Side-chain substitutions in a minibinder against a cyclophilin-like fold protein

The target was a cyclophilin-like fold protein from Bacillus nitratireducens, possibly a single domain of a longer chain. Its site combined strands and loops and presented a mixture of aromatic, small and charged residues. All structures and outcomes described here were computed, and none rests on a binding measurement.

Target sequence: MSNVLVKLKFENEEVIVRMENTPTAQDFLSLLPMKLTIEDYAGTEKISYLPRKLSVEGTPNGIEAKRGDFNYYAPWGNVAIFYHDFRFSKGLIKLGAIESGIEKLEHHTSNFEMVIEKVE

Starting binder, 77 residues: GKLLTKEELIEIMTPHALEAIAFLEAAGIPPTEKATVQVIRRFFDSEIDPDDYEPVTEEEKEELAKAGLERAEELLQ

Folding the sequences together gives this model.
């Protein structure tokens, strides 16, 4: 984990993510700030498609997702914010972890807008 | 070798559908058709290399997953 923080802002809520110190996480940071439409996926995660694919050099084949993970799903080019654990998924790459407030995302049942920015 | 056909993909997705139902139930997540199909697609994409089957759009893949779910539901009856 790094000391780089990212803020997820939506509907008068804020959630803080502590970012990994990896090439993929750094590539994600280069896109910020962003405004994204967030969708629920599978009842386990919130997703949004990024404007481009991220570098995946040096990443593992996949990971087992944990509640609170801030991940990237390489095959579709989307961020995936998990609010339930999920079994090993090929192509899933960890970008960071939510420090607190994952329940604020979990309670949304319809699509919503989110602004993502670095905490300077 | 030969590329897997759409019919063969449905057969592969049938056990993924059984696993998806079990996962959602164990997690306490309502197993709606939408959620179940989405889990099937994630399980399938994690296990089956796209180079091994005839090209399909994501919309077609969703339709195949729905067919696999239908078959899985018949097995559970």
């Amino acid at each position: 984990m790094s000391n780089v923080l990212v803020k997820l802002k939506f509907e008068n809520e804020e959630v803080i993510v502590r970012m990994e110190n990896t090439p993929t996480a750094q590539d994600f940071l280069s896109l910020l700030p962003m405004k994204l439409t967030i969708e629920d996926y599978a009842g386990t995660e919130k997703i949004s498609y990024l404007p481009r694919k991220l570098s995946v050099e040096g990443t593992p084949n996949g990971i087992e997702a944990k509640r609170g993970d801030f991940n990237y799903y390489a095959p579709w080019g989307n961020v995936a914010i998990f609010y339930h654990d999920f079994r090993f998924s090929k192509g899933l790459i960890k970008l960071g972890a939510i420090e607190s407030g994952i329940e604020k995302l979990e309670h949304h049942t319809s699509n919503f807008e989110m602004v993502i920015e670095k905490v300077e | 070798g030969k590329l897997l056909t759409k019919e063969e993909l449905i057969e592969i997705m049938t056990p993924h559908a059984l696993e998806a139902i079990a996962f959602l139930e164990a997690a306490g997540i309502p197993p709606t058709e939408k959620a179940t199909v989405q889990v099937i697609r994630r399980f399938f994409d994690s296990e089956i290399d796209p180079d091994d089957y005839e090209p399909v759009t994501e919309e077609e893949k969703e339709e195949l997953a729905k067919a696999g779910l239908e078959r899985a539901e018949e097995l559970l009856q």

The starting binder met the site mainly through helix 2, with additions from helix 1 and a loop. Facing it were target residues Tyr41 to Glu45, Tyr73, Trp76 and the loop from His84 to Lys90. Each mutant was made from the best design so far, called the baseline, and compared with it.

The first mutant, F23L/R41Y, replaced binder Phe23, which lay against target Thr44 and Phe86, and binder Arg41, which lay against target Trp76. The pair was predicted to destabilize the complex greatly, and no reliable binding mode emerged. Losing the ring beside Phe86 or the flexible chain beside Trp76 could each have been responsible.

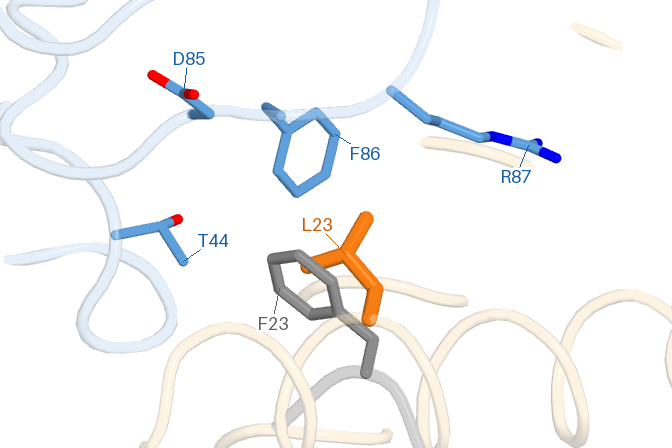
F23L near target Thr44, Asp85, Phe86 and Arg87, with the old side chain in gray, the new one in orange and target residues in blue. The close-ups each come from a single predicted structure, whose polar contacts are dashed; only those that persist from model to model count as bonds in the text.

F43M altered a helix 2 residue that rested on target Phe86 and Arg87. Predicted binding was essentially unchanged, and the baseline was retained. Met43 kept the Arg87 contact but not the one with Phe86, suggesting that a sizeable nonpolar chain could stand in for the ring.

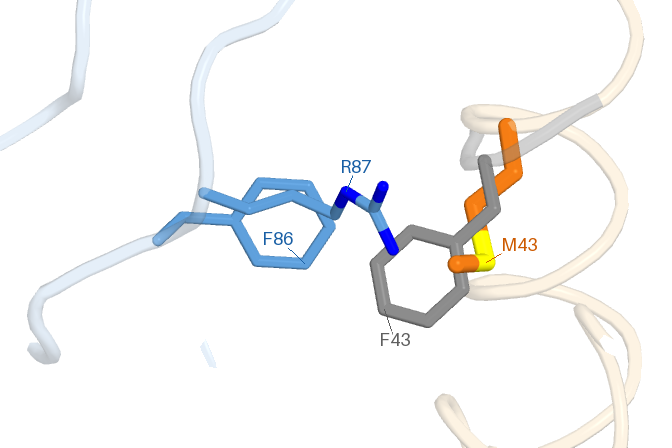
F43M beside target Phe86 and Arg87.

R42V replaced the binder arginine that formed a salt bridge with target Glu45 and lay against Tyr73 and Phe86. Computed binding went down sharply, and the binder could not be placed with confidence. Valine has neither the charge to pair with Glu45 nor, presumably, the reach to cover the aromatic rings.

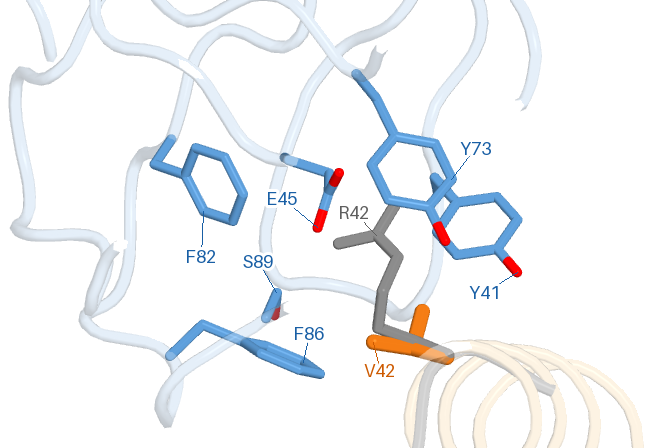
R42V laid onto the baseline pose, with target Tyr41, Glu45, Tyr73, Phe82, Phe86 and Ser89.

A35V enlarged a helix 2 residue in contact with target Ala42. It was predicted to be beneficial and entered the baseline. Val35 kept that contact, and binder Val39 now reached Ala42 too. The added nonpolar bulk probably enclosed the small target side chain more fully.

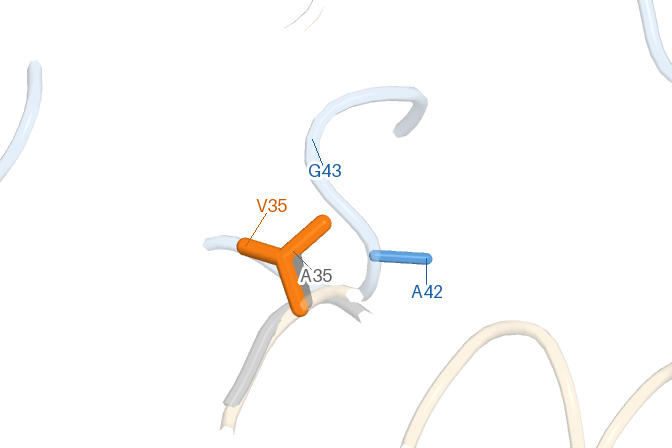
A35V beside target Ala42 and Gly43.

M13K changed a helix 1 residue that had no consistent contact with the target. It was predicted to be strongly deleterious, leaving no dependable model of the complex. Interface contacts did not explain this, although a charge in place of methionine may have disturbed the binder's own nonpolar core.

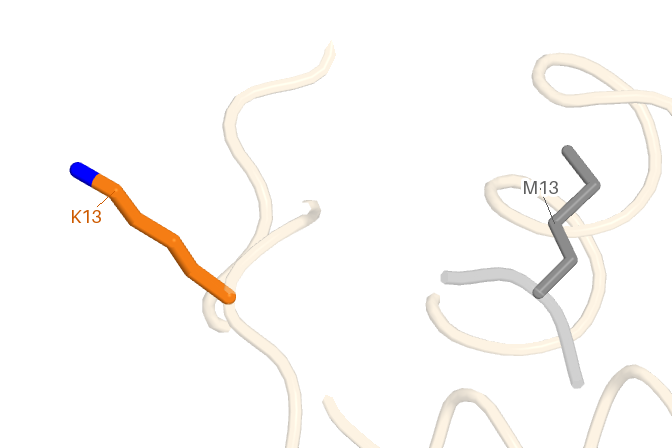
M13K laid onto the baseline pose, with no target residue close enough to be drawn.

Q38H/F43H introduced histidines into helix 2. Binder Gln38 had touched target Tyr41 and Ala42, hydrogen bonding through its backbone to the former and to the backbone of the latter, while Phe43 had rested on target Phe86 and Arg87. Predicted binding was greatly reduced, and the pose became uncertain. Histidine may have missed glutamine's bonding geometry or been too polar at position 43, but the effects were not separated.

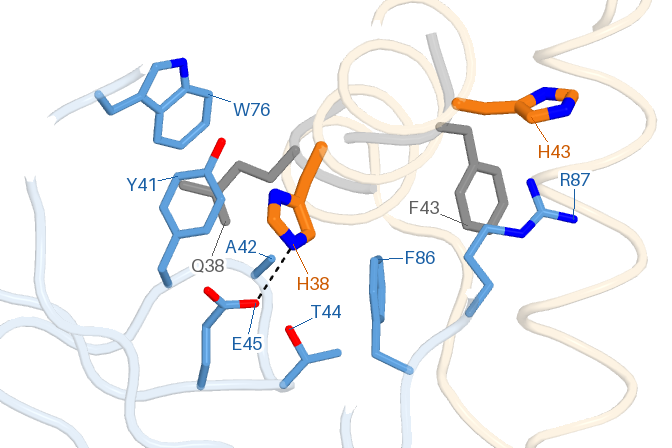
Q38H/F43H with target Tyr41, Ala42, Thr44, Glu45, Trp76, Phe86 and Arg87.

D45S/E47D changed binder Asp45, which only grazed target Tyr73, Trp76 and Lys90, and binder Glu47, which was paired with target Arg87. The mutant was predicted to stabilize the complex and became the baseline. Ser45 hydrogen bonded to Tyr73 and Trp76 and sat against the latter, while Asp47 preserved the salt bridge. Binder Glu19 and Phe43 added contacts with Arg87, Arg42 replaced Arg41 against Trp76, and Ser46 lost its bond to the target Phe88 backbone. A neutral polar group plausibly suited the aromatic patch better than a carboxylate, though the shorter acid may also have contributed.

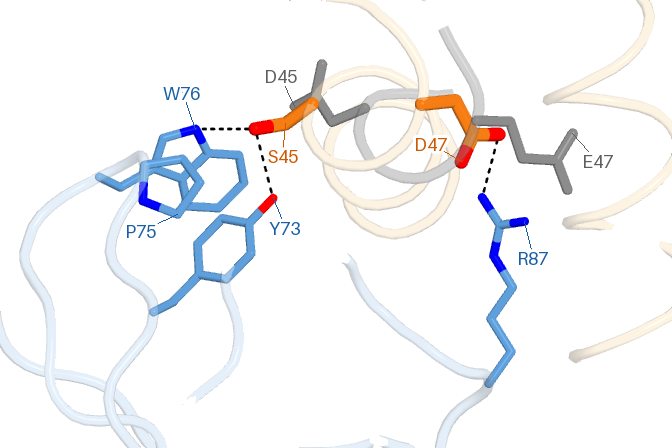
D45S/E47D with target Tyr73, Pro75, Trp76 and Arg87.

V35L/S45N enlarged both binder Val35, against target Ala42, and binder Ser45, bonded to target Tyr73 and Trp76. Computed binding went up, and both substitutions were carried forward. Leu35 stayed on Ala42, and Asn45 bonded to Tyr73 alone, while Glu58 in binder helix 3 gained a hydrogen bond to Trp76. The binder's Arg41 and Ser46 contacts returned, as Glu19, Val39 and Arg42 gave up their recent additions. Fuller coverage of Ala42 or the rearranged bonding around Trp76 could have accounted for the gain.

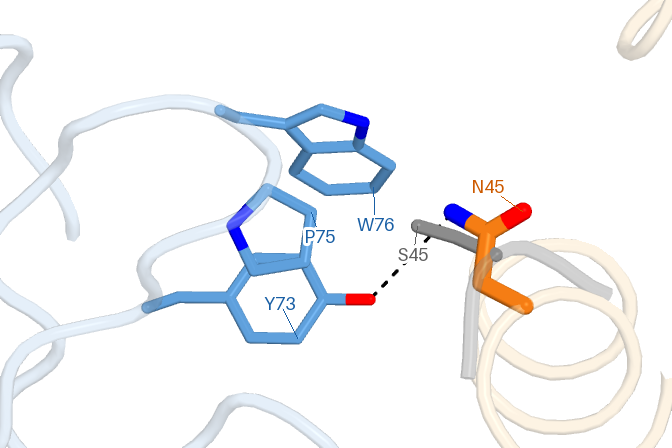
S45N with target Tyr73, Pro75 and Trp76.

S46D/D47E altered binder Ser46, which touched target Ser89 and bonded to the Phe88 and Lys90 backbones, and binder Asp47, the partner of target Arg87. Predicted binding was reduced, so the baseline stood. Asp46 took over the salt bridge and stayed in contact with Ser89 and Lys90, but lost the Phe88 bond, and Glu47 had no lasting contact. New contacts from binder Arg42 to target Tyr41, Trp76 and Ser89 did not compensate. Because Glu47 had paired with Arg87 in the starting design, competition between adjacent acids seemed a likelier cause than length alone.

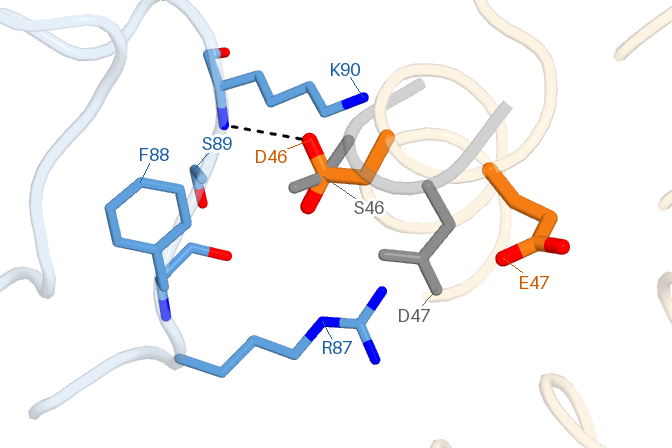
S46D/D47E with target Arg87, Phe88, Ser89 and Lys90.

E19K/E58P replaced binder Glu19, in a salt bridge with target Arg87, and binder Glu58, which lay against and hydrogen bonded to target Trp76. The pair was predicted to be severely deleterious, and no credible pose was obtained. Lysine would be expected to repel Arg87, while proline cannot make the side-chain hydrogen bond and may have distorted helix 3.

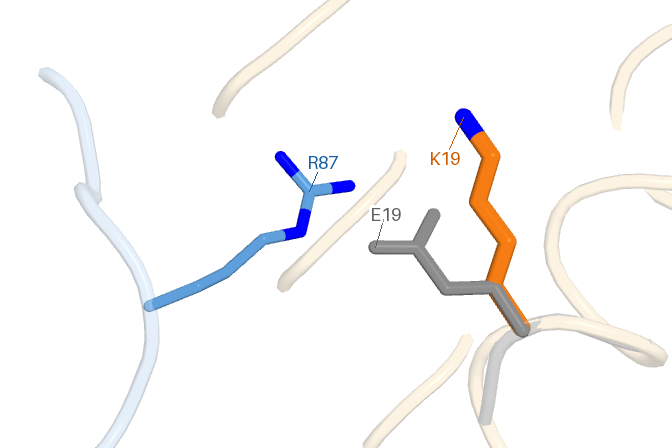
E19K laid onto the baseline pose, with target Arg87.

D47Q/E58K removed the binder acids that engaged target Arg87 and Trp76, respectively. Computed binding went down steeply. Gln47 only brushed Arg87 and Lys58 had no persistent target contact, although binder Arg42 gained one with target Tyr41. An amide cannot form the salt bridge, and lysine cannot accept a hydrogen bond from the indole, so both losses probably mattered.

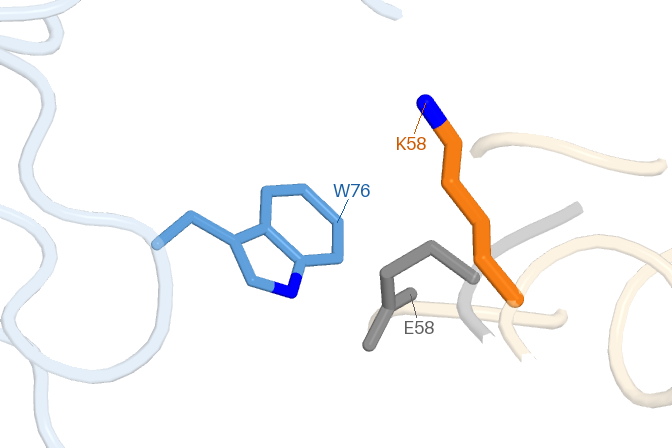
E58K with target Trp76.

R42N placed a short amide where binder Arg42 had engaged target Glu45, Tyr73 and Phe86. It was predicted to destabilize the complex severely, with no well-defined binding mode. Together with R42V, this suggested that the position needed length, positive charge or both, since neither a short polar nor a short nonpolar group sufficed.

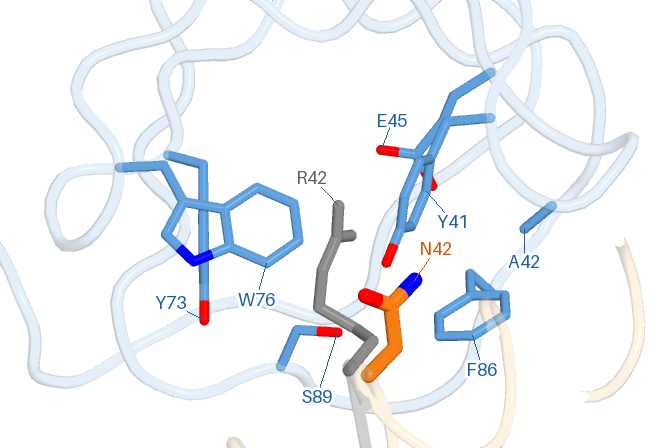
R42N with target Tyr41, Ala42, Glu45, Tyr73, Trp76, Phe86 and Ser89.

L35N/D47M changed the binder leucine on target Ala42 and the aspartate paired with target Arg87. It was predicted to be deleterious and was not kept. Asn35 still touched Ala42, but Met47 scarcely reached Arg87. Binder Ser46 lost its contacts with target Phe88 and Ser89, and Arg42 moved against Ser89. The missing salt bridge may have loosened this loop's hold, while asparagine probably made a poorer partner for a methyl group.

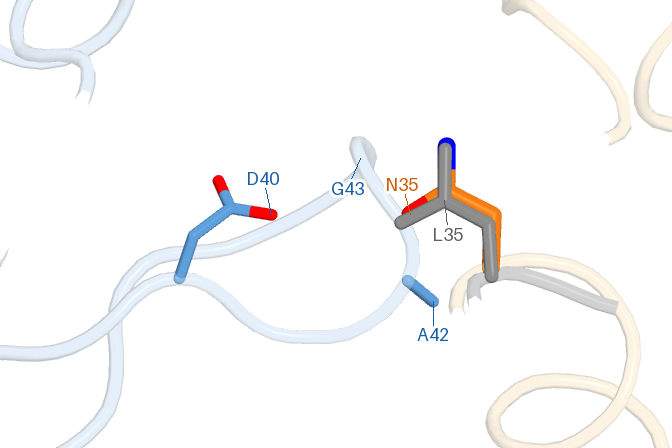
L35N with target Asp40, Ala42 and Gly43.

F23M/F43G replaced the binder rings flanking target Phe86, of which Phe23 also touched target Thr44 and Phe43 target Arg87. Predicted binding was markedly reduced. Met23 retained only Phe86, and Gly43 hardly touched Arg87. Binder Ser46 again lost target Phe88 and Ser89, while Arg42 gained Tyr41. Unlike the methionine tolerated at position 43, glycine would leave a gap and could weaken the helix, although Met23 may have shared the responsibility.

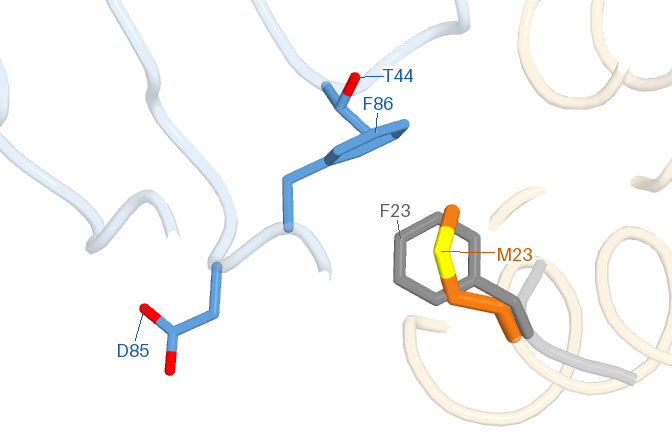
F23M with target Thr44, Asp85 and Phe86.

E19Q/D47Y removed both binder acids that formed salt bridges with target Arg87. Computed binding went down substantially. Gln19 instead bonded to the target Ala42 backbone, and Tyr47 lay among target Tyr41, Ala42, Thr44, Glu45 and Phe86, hydrogen bonding to Glu45. Binder Ser46 lost its Phe88 and Ser89 contacts. Such different partners suggested that the binder had shifted to a less favorable pose without its anchors on Arg87.

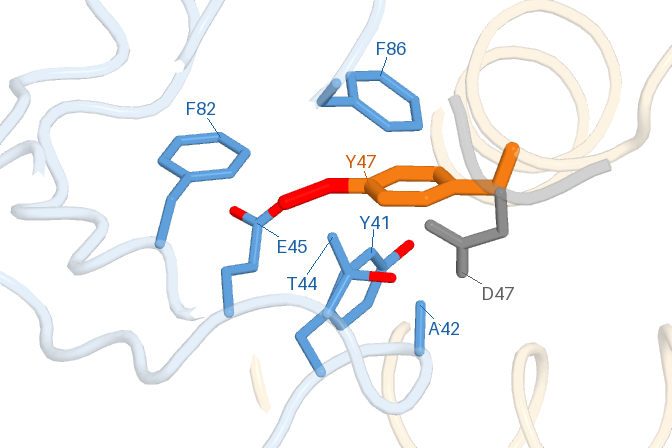
E19Q/D47Y at position 47, with the old binder laid onto the new pose and target Tyr41, Ala42, Thr44, Glu45, Phe82 and Phe86 drawn.

I29V/V39L shortened a binder loop residue resting on target His84 and lengthened a helix 2 residue resting on target Phe86. The mutant was predicted to destabilize the complex considerably. Val29 barely reached Gly43 and His84, whereas Leu39 touched both Ala42 and Phe86. Binder Arg42 gained target Tyr41 and Trp76, but Asn45 lost its bond to Tyr73. Leucine may have crowded helix 2 out of position, or the shorter loop residue may have left the edge of the interface unsupported.

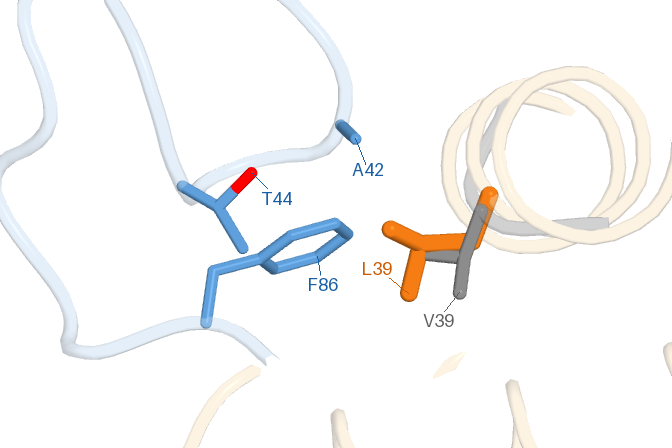
V39L with target Ala42, Thr44 and Phe86.

The best design overall was the one reached with V35L/S45N. It differed from the start by A35L/D45N/E47D, its modelled interface was confident, and its predicted binding was greatly improved.

Final binder: GKLLTKEELIEIMTPHALEAIAFLEAAGIPPTEKLTVQVIRRFFNSDIDPDDYEPVTEEEKEELAKAGLERAEELLQ

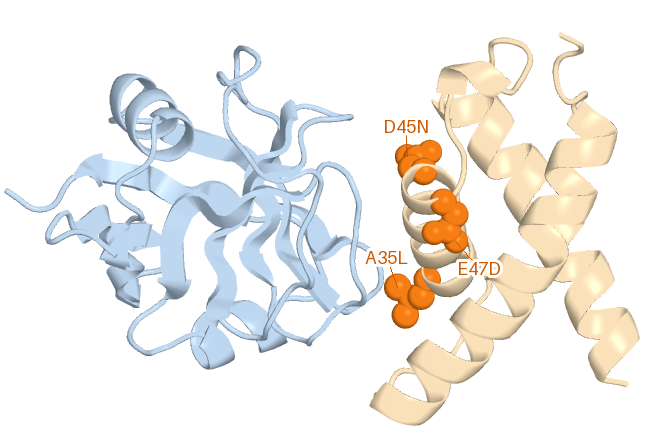
The final complex, with the target in pale blue, the binder in pale orange and side chains that differ from the start as orange spheres.

Overall, the predictions favored an arginine at binder position 42, spanning target Glu45, Tyr73 and Phe86, and acids at positions 19 and 47 to hold target Arg87. Around target Phe86 they favored Phe23, Val39 and a large nonpolar residue at 43, either phenylalanine or methionine. Target Ala42 was best covered by valine or leucine at position 35, and the Tyr73 and Trp76 patch by a neutral hydrogen-bonding residue at 45, supported by Arg41 and Glu58. Binder Gln38 and Ser46 supplied bonds to the target backbone, and Ile29 covered target His84. Many of these preferences came from paired substitutions, and only those at positions 13, 35, 42 and 43 were tested singly. The predictions argued against shortening Arg42, removing or reversing the charges facing Arg87, adding an adjacent acid at 46, stripping bulk from around Phe86, and putting lysine in place of binder Met13, despite its lack of steady target contact.